# Editing a minibinder against a jacalin-type lectin

The surface this binder covers is built almost entirely from loops. It belongs to a jacalin-type lectin domain-containing protein from Musa, the banana genus, and it mixes a few large nonpolar side chains with aspartates and small polar residues.

Target sequence: MAGVLEQGPWGGNGGKTWDMGQADHISNVKIHYNDAVFAFDFTFTVDGKKKTIHVGGDAPQYKEITLEEDEYFTFISGYFKTMWTTDVFITQLTLETNKGNTVSSDTNKIGSYFSLNLEDEGKILGFFGREGSTIDAIEAIGVYCTIPK

Starting minibinder, 63 residues: SMSLLSPNKQFFVEQVIKKNGDKPLTEEEIDAIVGRLTGFTPEELEVIREAFREHMIEYQARQ

Predicted complex (target, then binder):
């Protein structure tokens, strides 16, 4: 029987927390970026209700992925470093689904690397993290996931 | 002026001003915010300070 784990967060310890929670299904993600990851829009369903939340600030560019009903994220990777201040920010992020579809910020892969691969035996149920206090950009991201079997 | 900064740096400065400049700021507070920034030349930092000051003048005029 699969349980739920928190993995991460990866990134900095500054700013303030944000938390999407666990979803029944994640249907859309936008990653907003400029020279690092600035924001997310998450669209998901919980208890039959569709929600969209925005975390972080604004950025001029984004990449978007829409998931099918039988599609879910199984992989997250990214990079983080001190940037603009002494605080740590997510510089690049990639998500991949069980169907091999990806969404990534189109930013340089600079800083410390992290990854989590559930190898189709688990799935990412939701996201949480931190956003900055001086600038609304993403300082950290973590996942709620099922335990791989 | 802001044109001295690269487009990425201009965008960053605009976000910093937007985040922090929705309230009155003293010169001391502006200096504290700017003093935390890294990866900018002294000339660029002065451009950022001037942009903050201009924003504060506009903010006060609207109150």
């Amino acid at each position: 029987m699969a349980g739920v784990l928190e993995q991460g967060p990866w990134g900095g310890n500054g700013g303030k927390t944000w938390d999407m929670g666990q979803a029944d299904h994640i249907s859309n993600v936008k990653i907003h970026y400029n020279d690092a990851v600035f924001a997310f829009d998450f669209t998901f369903t919980v208890d039959g209700k569709k929600k969209t939340i925005h975390v972080g600030g604004d950025a001029p560019q984004y990449k978007e992925i829409t998931l099918e009903e039988d599609e879910y994220f199984t992989f997250i990777s990214g990079y983080f470093k001190t940037m603009w201040t002494t605080d740590v920010f997510i510089t690049q992020l990639t998500l991949e689904t069980n169907k091999g579809n990806t969404v990534s910020s189109d930013t340089n892969k600079i800083g410390s690397y992290f990854s989590l691969n559930l190898e189709d035996e688990g799935k990412i149920l939701g996201f949480f993290g931190r956003e900055g206090s001086t600038i609304d950009a993403i300082e950290a991201i973590g996942v709620y996931c099922t335990i791989p079997k | 002026s802001m044109s001295l900064l690269s487009p990425n740096k201009q965008f960053f400065v605009e976000q910093v001003i937007k985040k922090n400049g929705d309230k009155p700021l003293t010169e001391e507070e502006i200096d504290a915010i700017v003093g935390r920034l890294t990866g900018f030349t002294p000339e660029e930092l002065e451009v950022i300070r001037e942009a903050f000051r201009e924003h504060m003048i506009e903010y006060q005029a609207r109150q």

Four loop segments of the target make up the site: N34 and D35, D58 to P60, W84 to T86, and G132 to D136. A strand contributes F38.

Every structure and outcome here is computed, so each verdict rests on a prediction and none on an experiment. Each mutant is made from the best design so far, called the incumbent, and compared with it. The first incumbent is the starting design, which the model cannot place on the target with confidence.

## Mutant 1: T38P

The edit T38P is predicted to underperform the incumbent. Binder position 38 lies in a loop, where proline removes a hydroxyl group and a backbone NH and restricts the shape of the chain. Neither version has a reliable pose, so the loss cannot be traced to a contact. The edit is dropped.

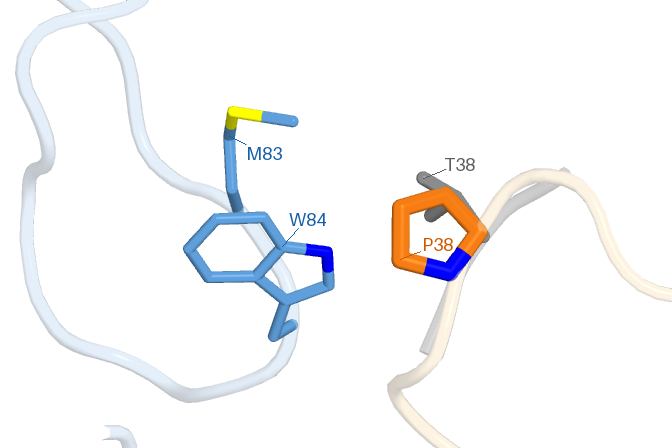
T38P near target M83 and W84, with the old binder laid onto the new pose, the old side chain in gray, the new one in orange and target residues in blue. Here and below, any dashes link polar atoms that lie close in one sampled model; the text follows the consensus of the predictions, so the two can differ.

## Mutant 2: N8V and F11Y

Per the model, N8V with F11Y probably lowers affinity. Both edits fall in the binder's first helix: one exchanges a hydrogen-bonding amide for a branched nonpolar group, and the other adds a hydroxyl to an aromatic ring. The placement stays uncertain, and the two effects cannot be separated. Neither edit is kept.

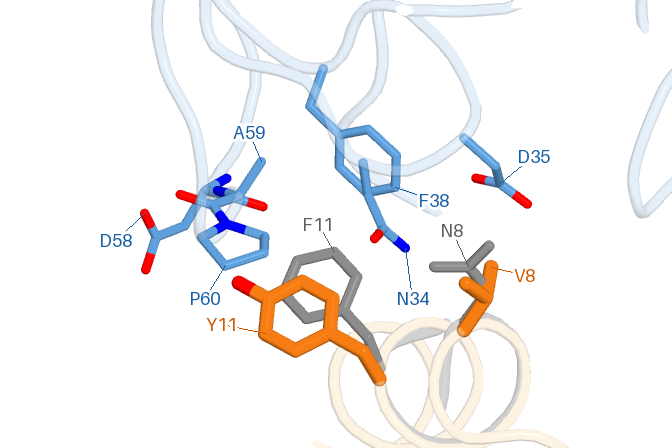
N8V and F11Y with target N34, D35, F38, D58, A59 and P60.

## Mutant 3: F11P

Given F11P, the model expects diminished binding. Proline removes the aromatic ring and cannot donate the backbone hydrogen bond on which a helix depends. Either could be responsible, but there are no dependable contacts from which to judge. The binder keeps F11.

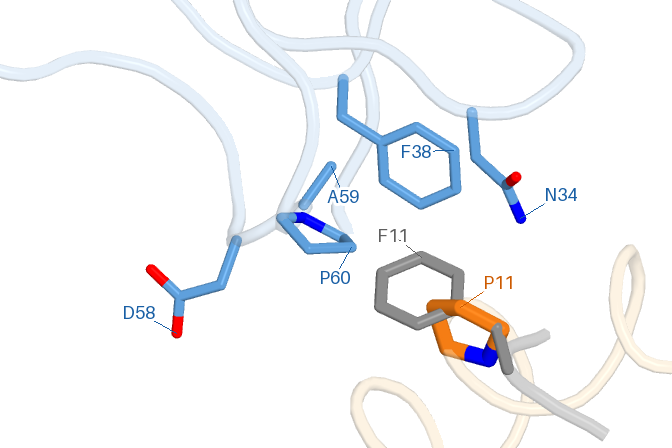
F11P with target N34, F38, D58, A59 and P60.

## Mutant 4: F12H and L37K

Together, F12H and L37K are predicted to disfavor binding. Two nonpolar binder side chains, one in the first helix and one in a loop, become polar or charged. Lost hydrophobic surface is a plausible cause, although neither design docks convincingly and neither edit can be blamed alone. The incumbent stands.

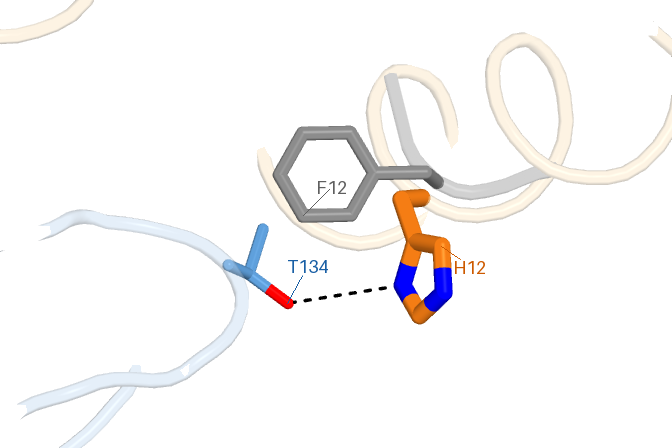
F12H near target T134, with the old binder laid onto the new pose.

## Mutant 5: K18R

The edit K18R roughly matches the incumbent in predicted binding. Arginine preserves a long, positively charged side chain on the binder's first helix, which may be why little changes. The pose remains unsettled, and with no clear gain K18 stays.

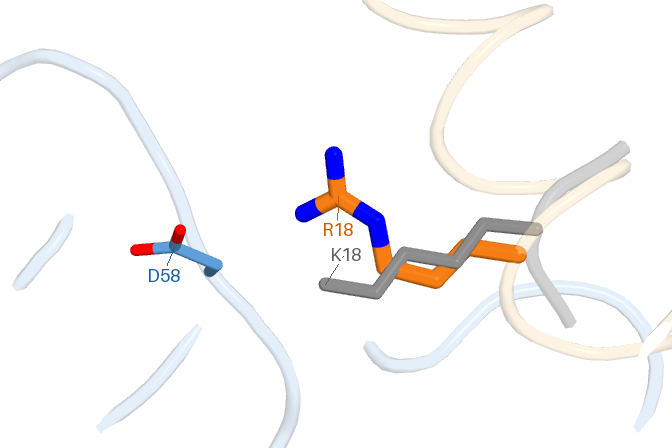
K18R with target D58.

## Mutant 6: L37E

According to the model, L37E probably reduces affinity. It replaces a nonpolar side chain in the binder's loop with a carboxylate, which is costly to bury and could be repelled by the site's aspartates. This is an inference from chemistry alone, since both poses are doubtful. L37 is retained.

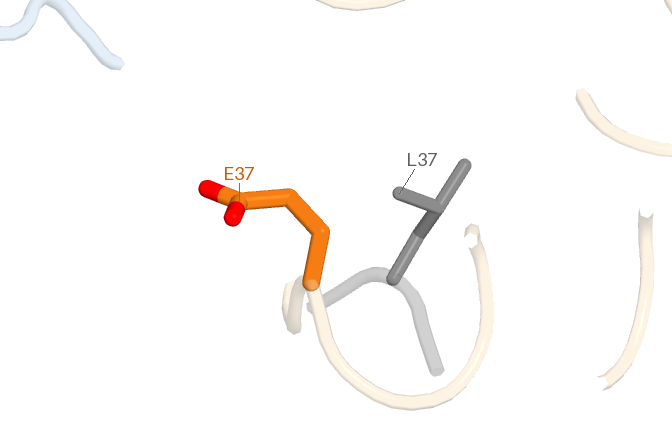
L37E, with the old binder laid onto the new pose and no target residue close enough to be drawn.

## Mutant 7: K18E

With K18E, the expected binding is weaker. The edit reverses a charge on the binder's first helix. Because arginine is tolerated here and glutamate is not, a positive charge may suit this acidic site better than a negative one, though no trustworthy pose establishes a partner. The edit is discarded.

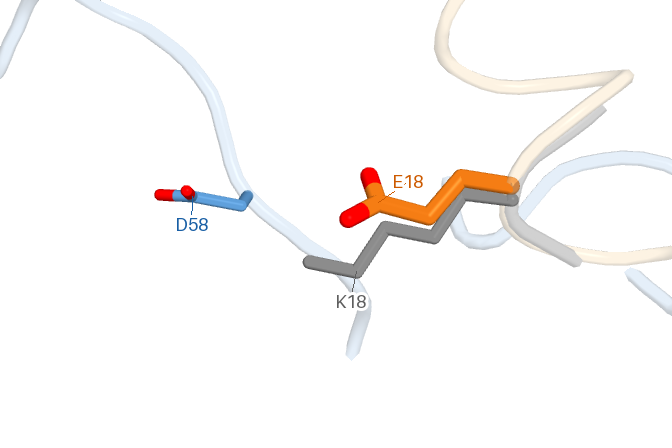
K18E with target D58.

## Mutant 8: F11M

Placing F11M in the binder's first helix is predicted to work against binding. Methionine is still nonpolar, but it is flexible where phenylalanine offers a rigid, flat ring. Hydrophobicity alone may therefore be insufficient at this position. The contacts are too uncertain to say more, and F11 stays.

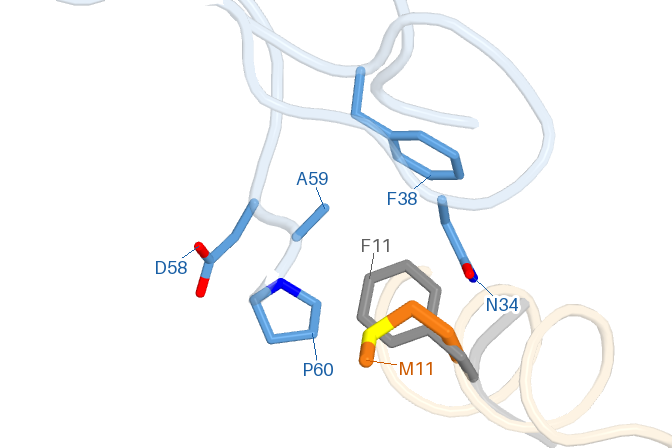
F11M with target N34, F38, D58, A59 and P60.

## Mutant 9: K19E and R36A

The pair K19E and R36A falls short of the incumbent in the prediction. It reverses a positive charge on the binder's first helix and removes another from the second. A more negative binder might be less suited to an aspartate-bearing surface, but the pose is unresolved and each edit's share is unknown. Both are dropped.

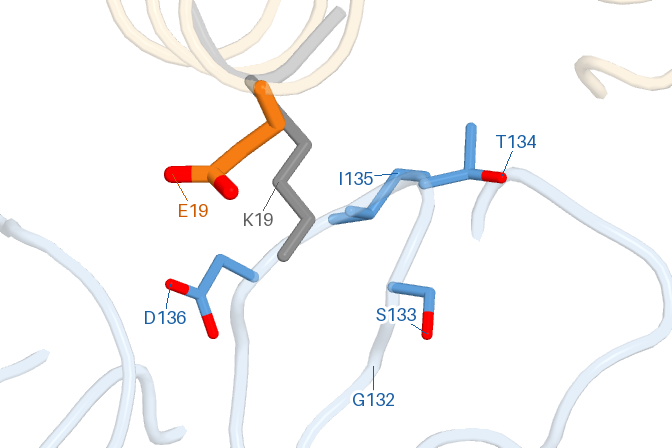
K19E with the target loop from G132 to D136.

## Mutant 10: F11W

The model suggests that F11W lowers affinity. Tryptophan keeps binder position 11 aromatic while enlarging the ring system and adding a polar NH. Since methionine also loses ground, size and shape may matter as much as chemical class, although no reliable pose shows a clash. The incumbent is unchanged.

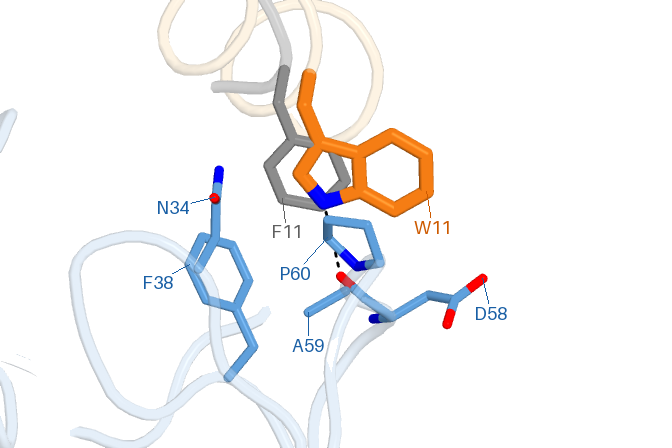
F11W with target N34, F38, D58, A59 and P60.

## Mutant 11: F11L

Given F11L, the model expects poorer binding. Leucine is nonpolar and sits comfortably in helices, so helix disruption is an unlikely explanation. Proline, methionine, tryptophan and leucine all fare worse at binder position 11, as does tyrosine in a pair. A specific preference for the phenyl ring would fit them all, though the docking is still uncertain. F11 is kept.

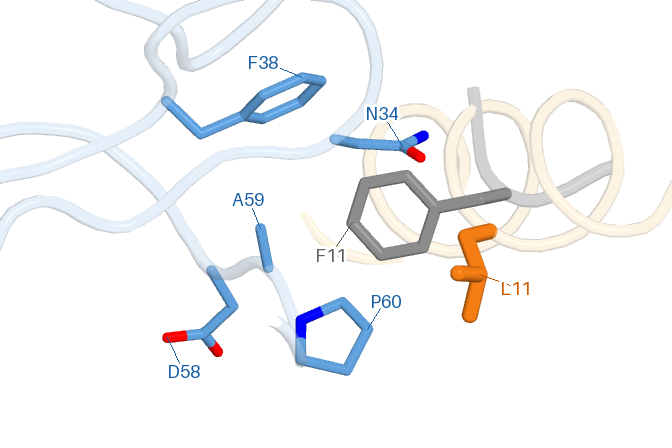
F11L with target N34, F38, D58, A59 and P60.

## Mutant 12: K19Y and R36H

Introducing K19Y and R36H is predicted to disfavor binding. Each of these binder helix positions trades a flexible, positively charged side chain for a largely neutral ring. As in mutant 9, lost positive charge may contribute, but the two positions again change together and no firm contacts distinguish them. The starting design remains the incumbent.

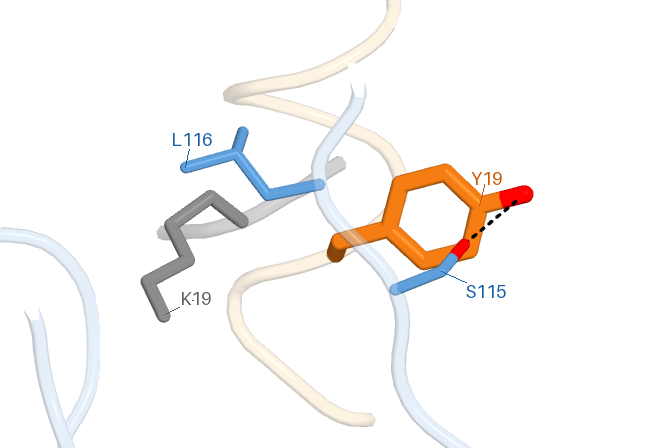
K19Y near target S115 and L116, with the old binder laid onto the new pose.

## Mutant 13: V16L

The edit V16L is predicted to outperform the incumbent by a large margin. With valine at this position in the first helix, the binder has no dependable placement. With leucine it takes up a defined pose, in which L16 rests against target T134.

Leucine reaches farther than valine, and it favors a helix more because its branch lies farther from the backbone. Added reach, a steadier helix or both could explain so large an effect from one extra carbon. The pose also includes hydrogen bonds from binder N20 to the backbone of target T134, and from binder T38 to the backbones of target W84 and T85. V16L is carried forward in the new incumbent.

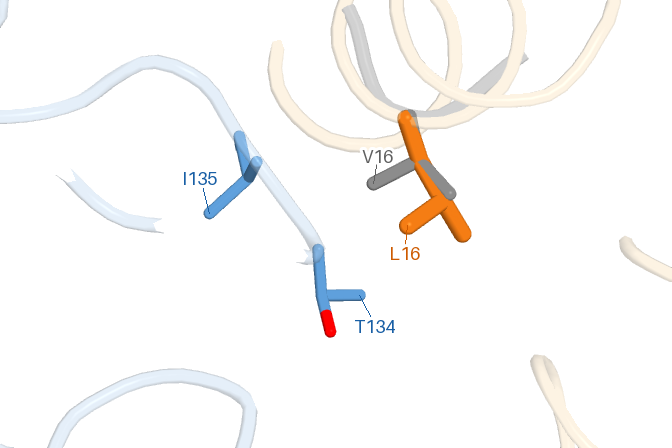
V16L with target T134 and I135.

## Mutant 14: G21A and T38P

Per the model, G21A with T38P probably boosts affinity. Both edits lie in binder loops. Position 21 makes no consistent contact with the target as either glycine or alanine. At position 38, threonine lies against target T85 and hydrogen-bonds to the backbones of W84 and T85. Proline gives up those bonds and fits against both T85 and T86.

The interface also shifts elsewhere. Binder F12 gains contact with target T85, binder L16 meets target I135, and binder K19 forms a hydrogen bond to the backbone of target G132. The bond from binder N20 to target T134 is lost.

Proline may stiffen the loop in a shape that fits the target's threonines. Yet T38P alone is unfavorable in mutant 1, so any benefit would have to depend on L16, A21 or both. Alanine could also help indirectly by restraining its own loop. Neither edit can take the credit alone, and both join V16L in the incumbent.

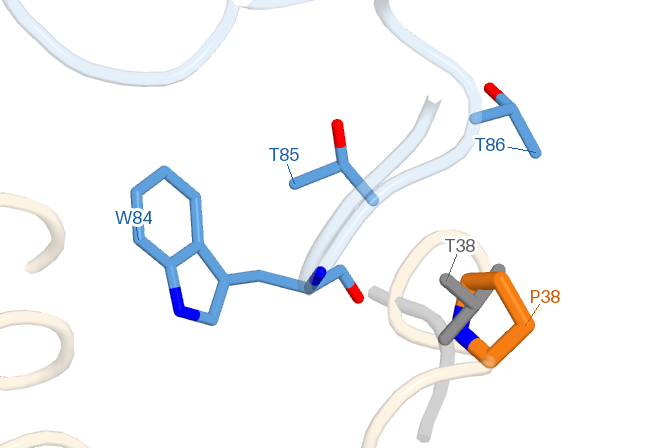
T38P with target W84, T85 and T86.

## Mutant 15: L37S

Given L37S, the model expects greatly diminished binding. In the incumbent, L37 in the binder's loop presses against target T85, whereas the much shorter serine only grazes W84 and T85. Threonine carries a methyl group as well as a hydroxyl, and leucine probably covers that nonpolar surface in a way serine cannot. A need for nonpolar bulk also fits the losses with L37E and with the pair containing L37K. The edit is rejected.

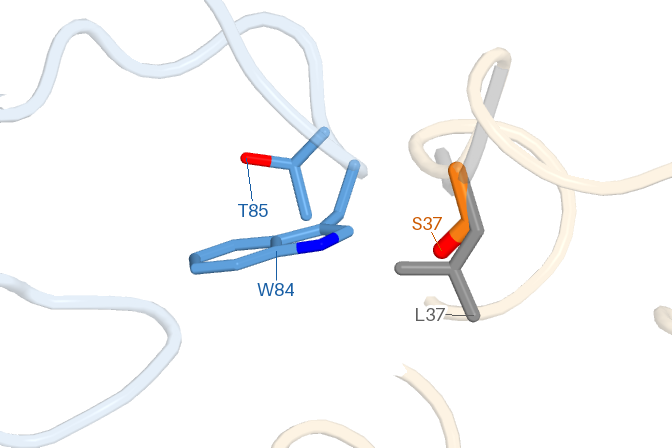
L37S with target W84 and T85.

## Mutant 16: F12L and L37K

Within the binding region, F12L and L37K are predicted to disfavor binding strongly. Beforehand, F12 on the binder's first helix touches target W84, T85 and I135, bridging two loops, while binder L37 also covers T85. Afterward, the model can no longer place the binder with confidence.

Leucine may be too small to span those loops, and lysine puts a charge where a nonpolar side chain sat. Mutant 4 alters the same two positions and also loses, but F12 is never edited alone, so its contribution remains an inference. Neither edit is kept.

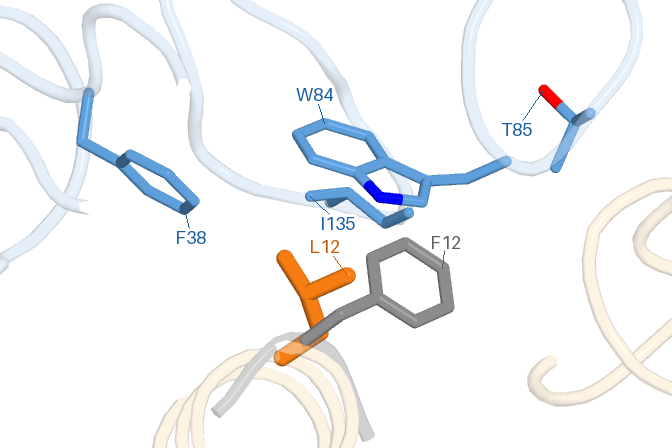
F12L with target F38, W84, T85 and I135.

## The final design

The best design is mutant 14, which carries V16L, G21A and T38P. Its predicted binding is far better than that of the starting design, and its interface is modelled with confidence.

Final sequence: SMSLLSPNKQFFVEQLIKKNADKPLTEEEIDAIVGRLPGFTPEELEVIREAFREHMIEYQARQ

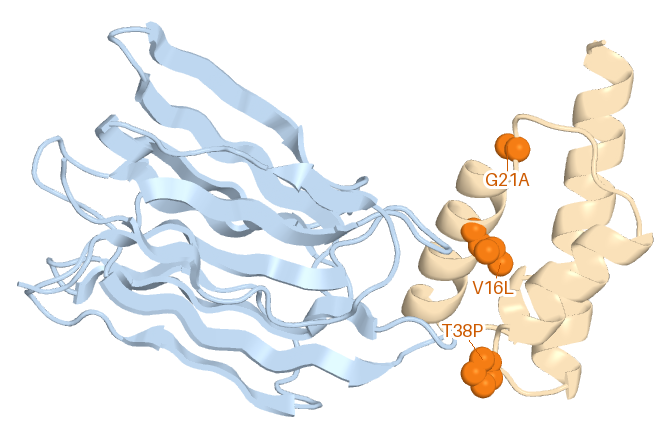
The whole final complex, with the target in pale blue, the binder in pale orange and the side chains changed by V16L, G21A and T38P as orange spheres.

## What this target wants from a binder

The predictions favor a helix with closely fitted nonpolar side chains. Binder F11 lies against target N34, F38, A59 and P60, and no tested replacement equals it in the starting design. Binder F12 spans target W84, T85 and I135. At binder position 16, leucine is strongly preferred to valine, and it joins Q15 against target I135.

Polar groups flank this core. The amide-bearing binder N8 hydrogen-bonds to target N34 and touches D35. The positively charged binder K19 forms a salt bridge with target D136 and a hydrogen bond to the backbone of G132. Both look worth preserving, although each is edited only in pairs.

A binder loop covers target W84 to T86. Binder L37 supplies nonpolar bulk against T85, and P38, favored only in the company of L16 and A21, meets T85 and T86. Binder G39 makes a backbone hydrogen bond with target W84, and the aromatic F40 rests against the same tryptophan.

The predictions argue against small polar or charged side chains at binder position 37, a negative charge at 18, replacing F11, changing F12 together with L37, and removing the positive charges at 19 and 36 together.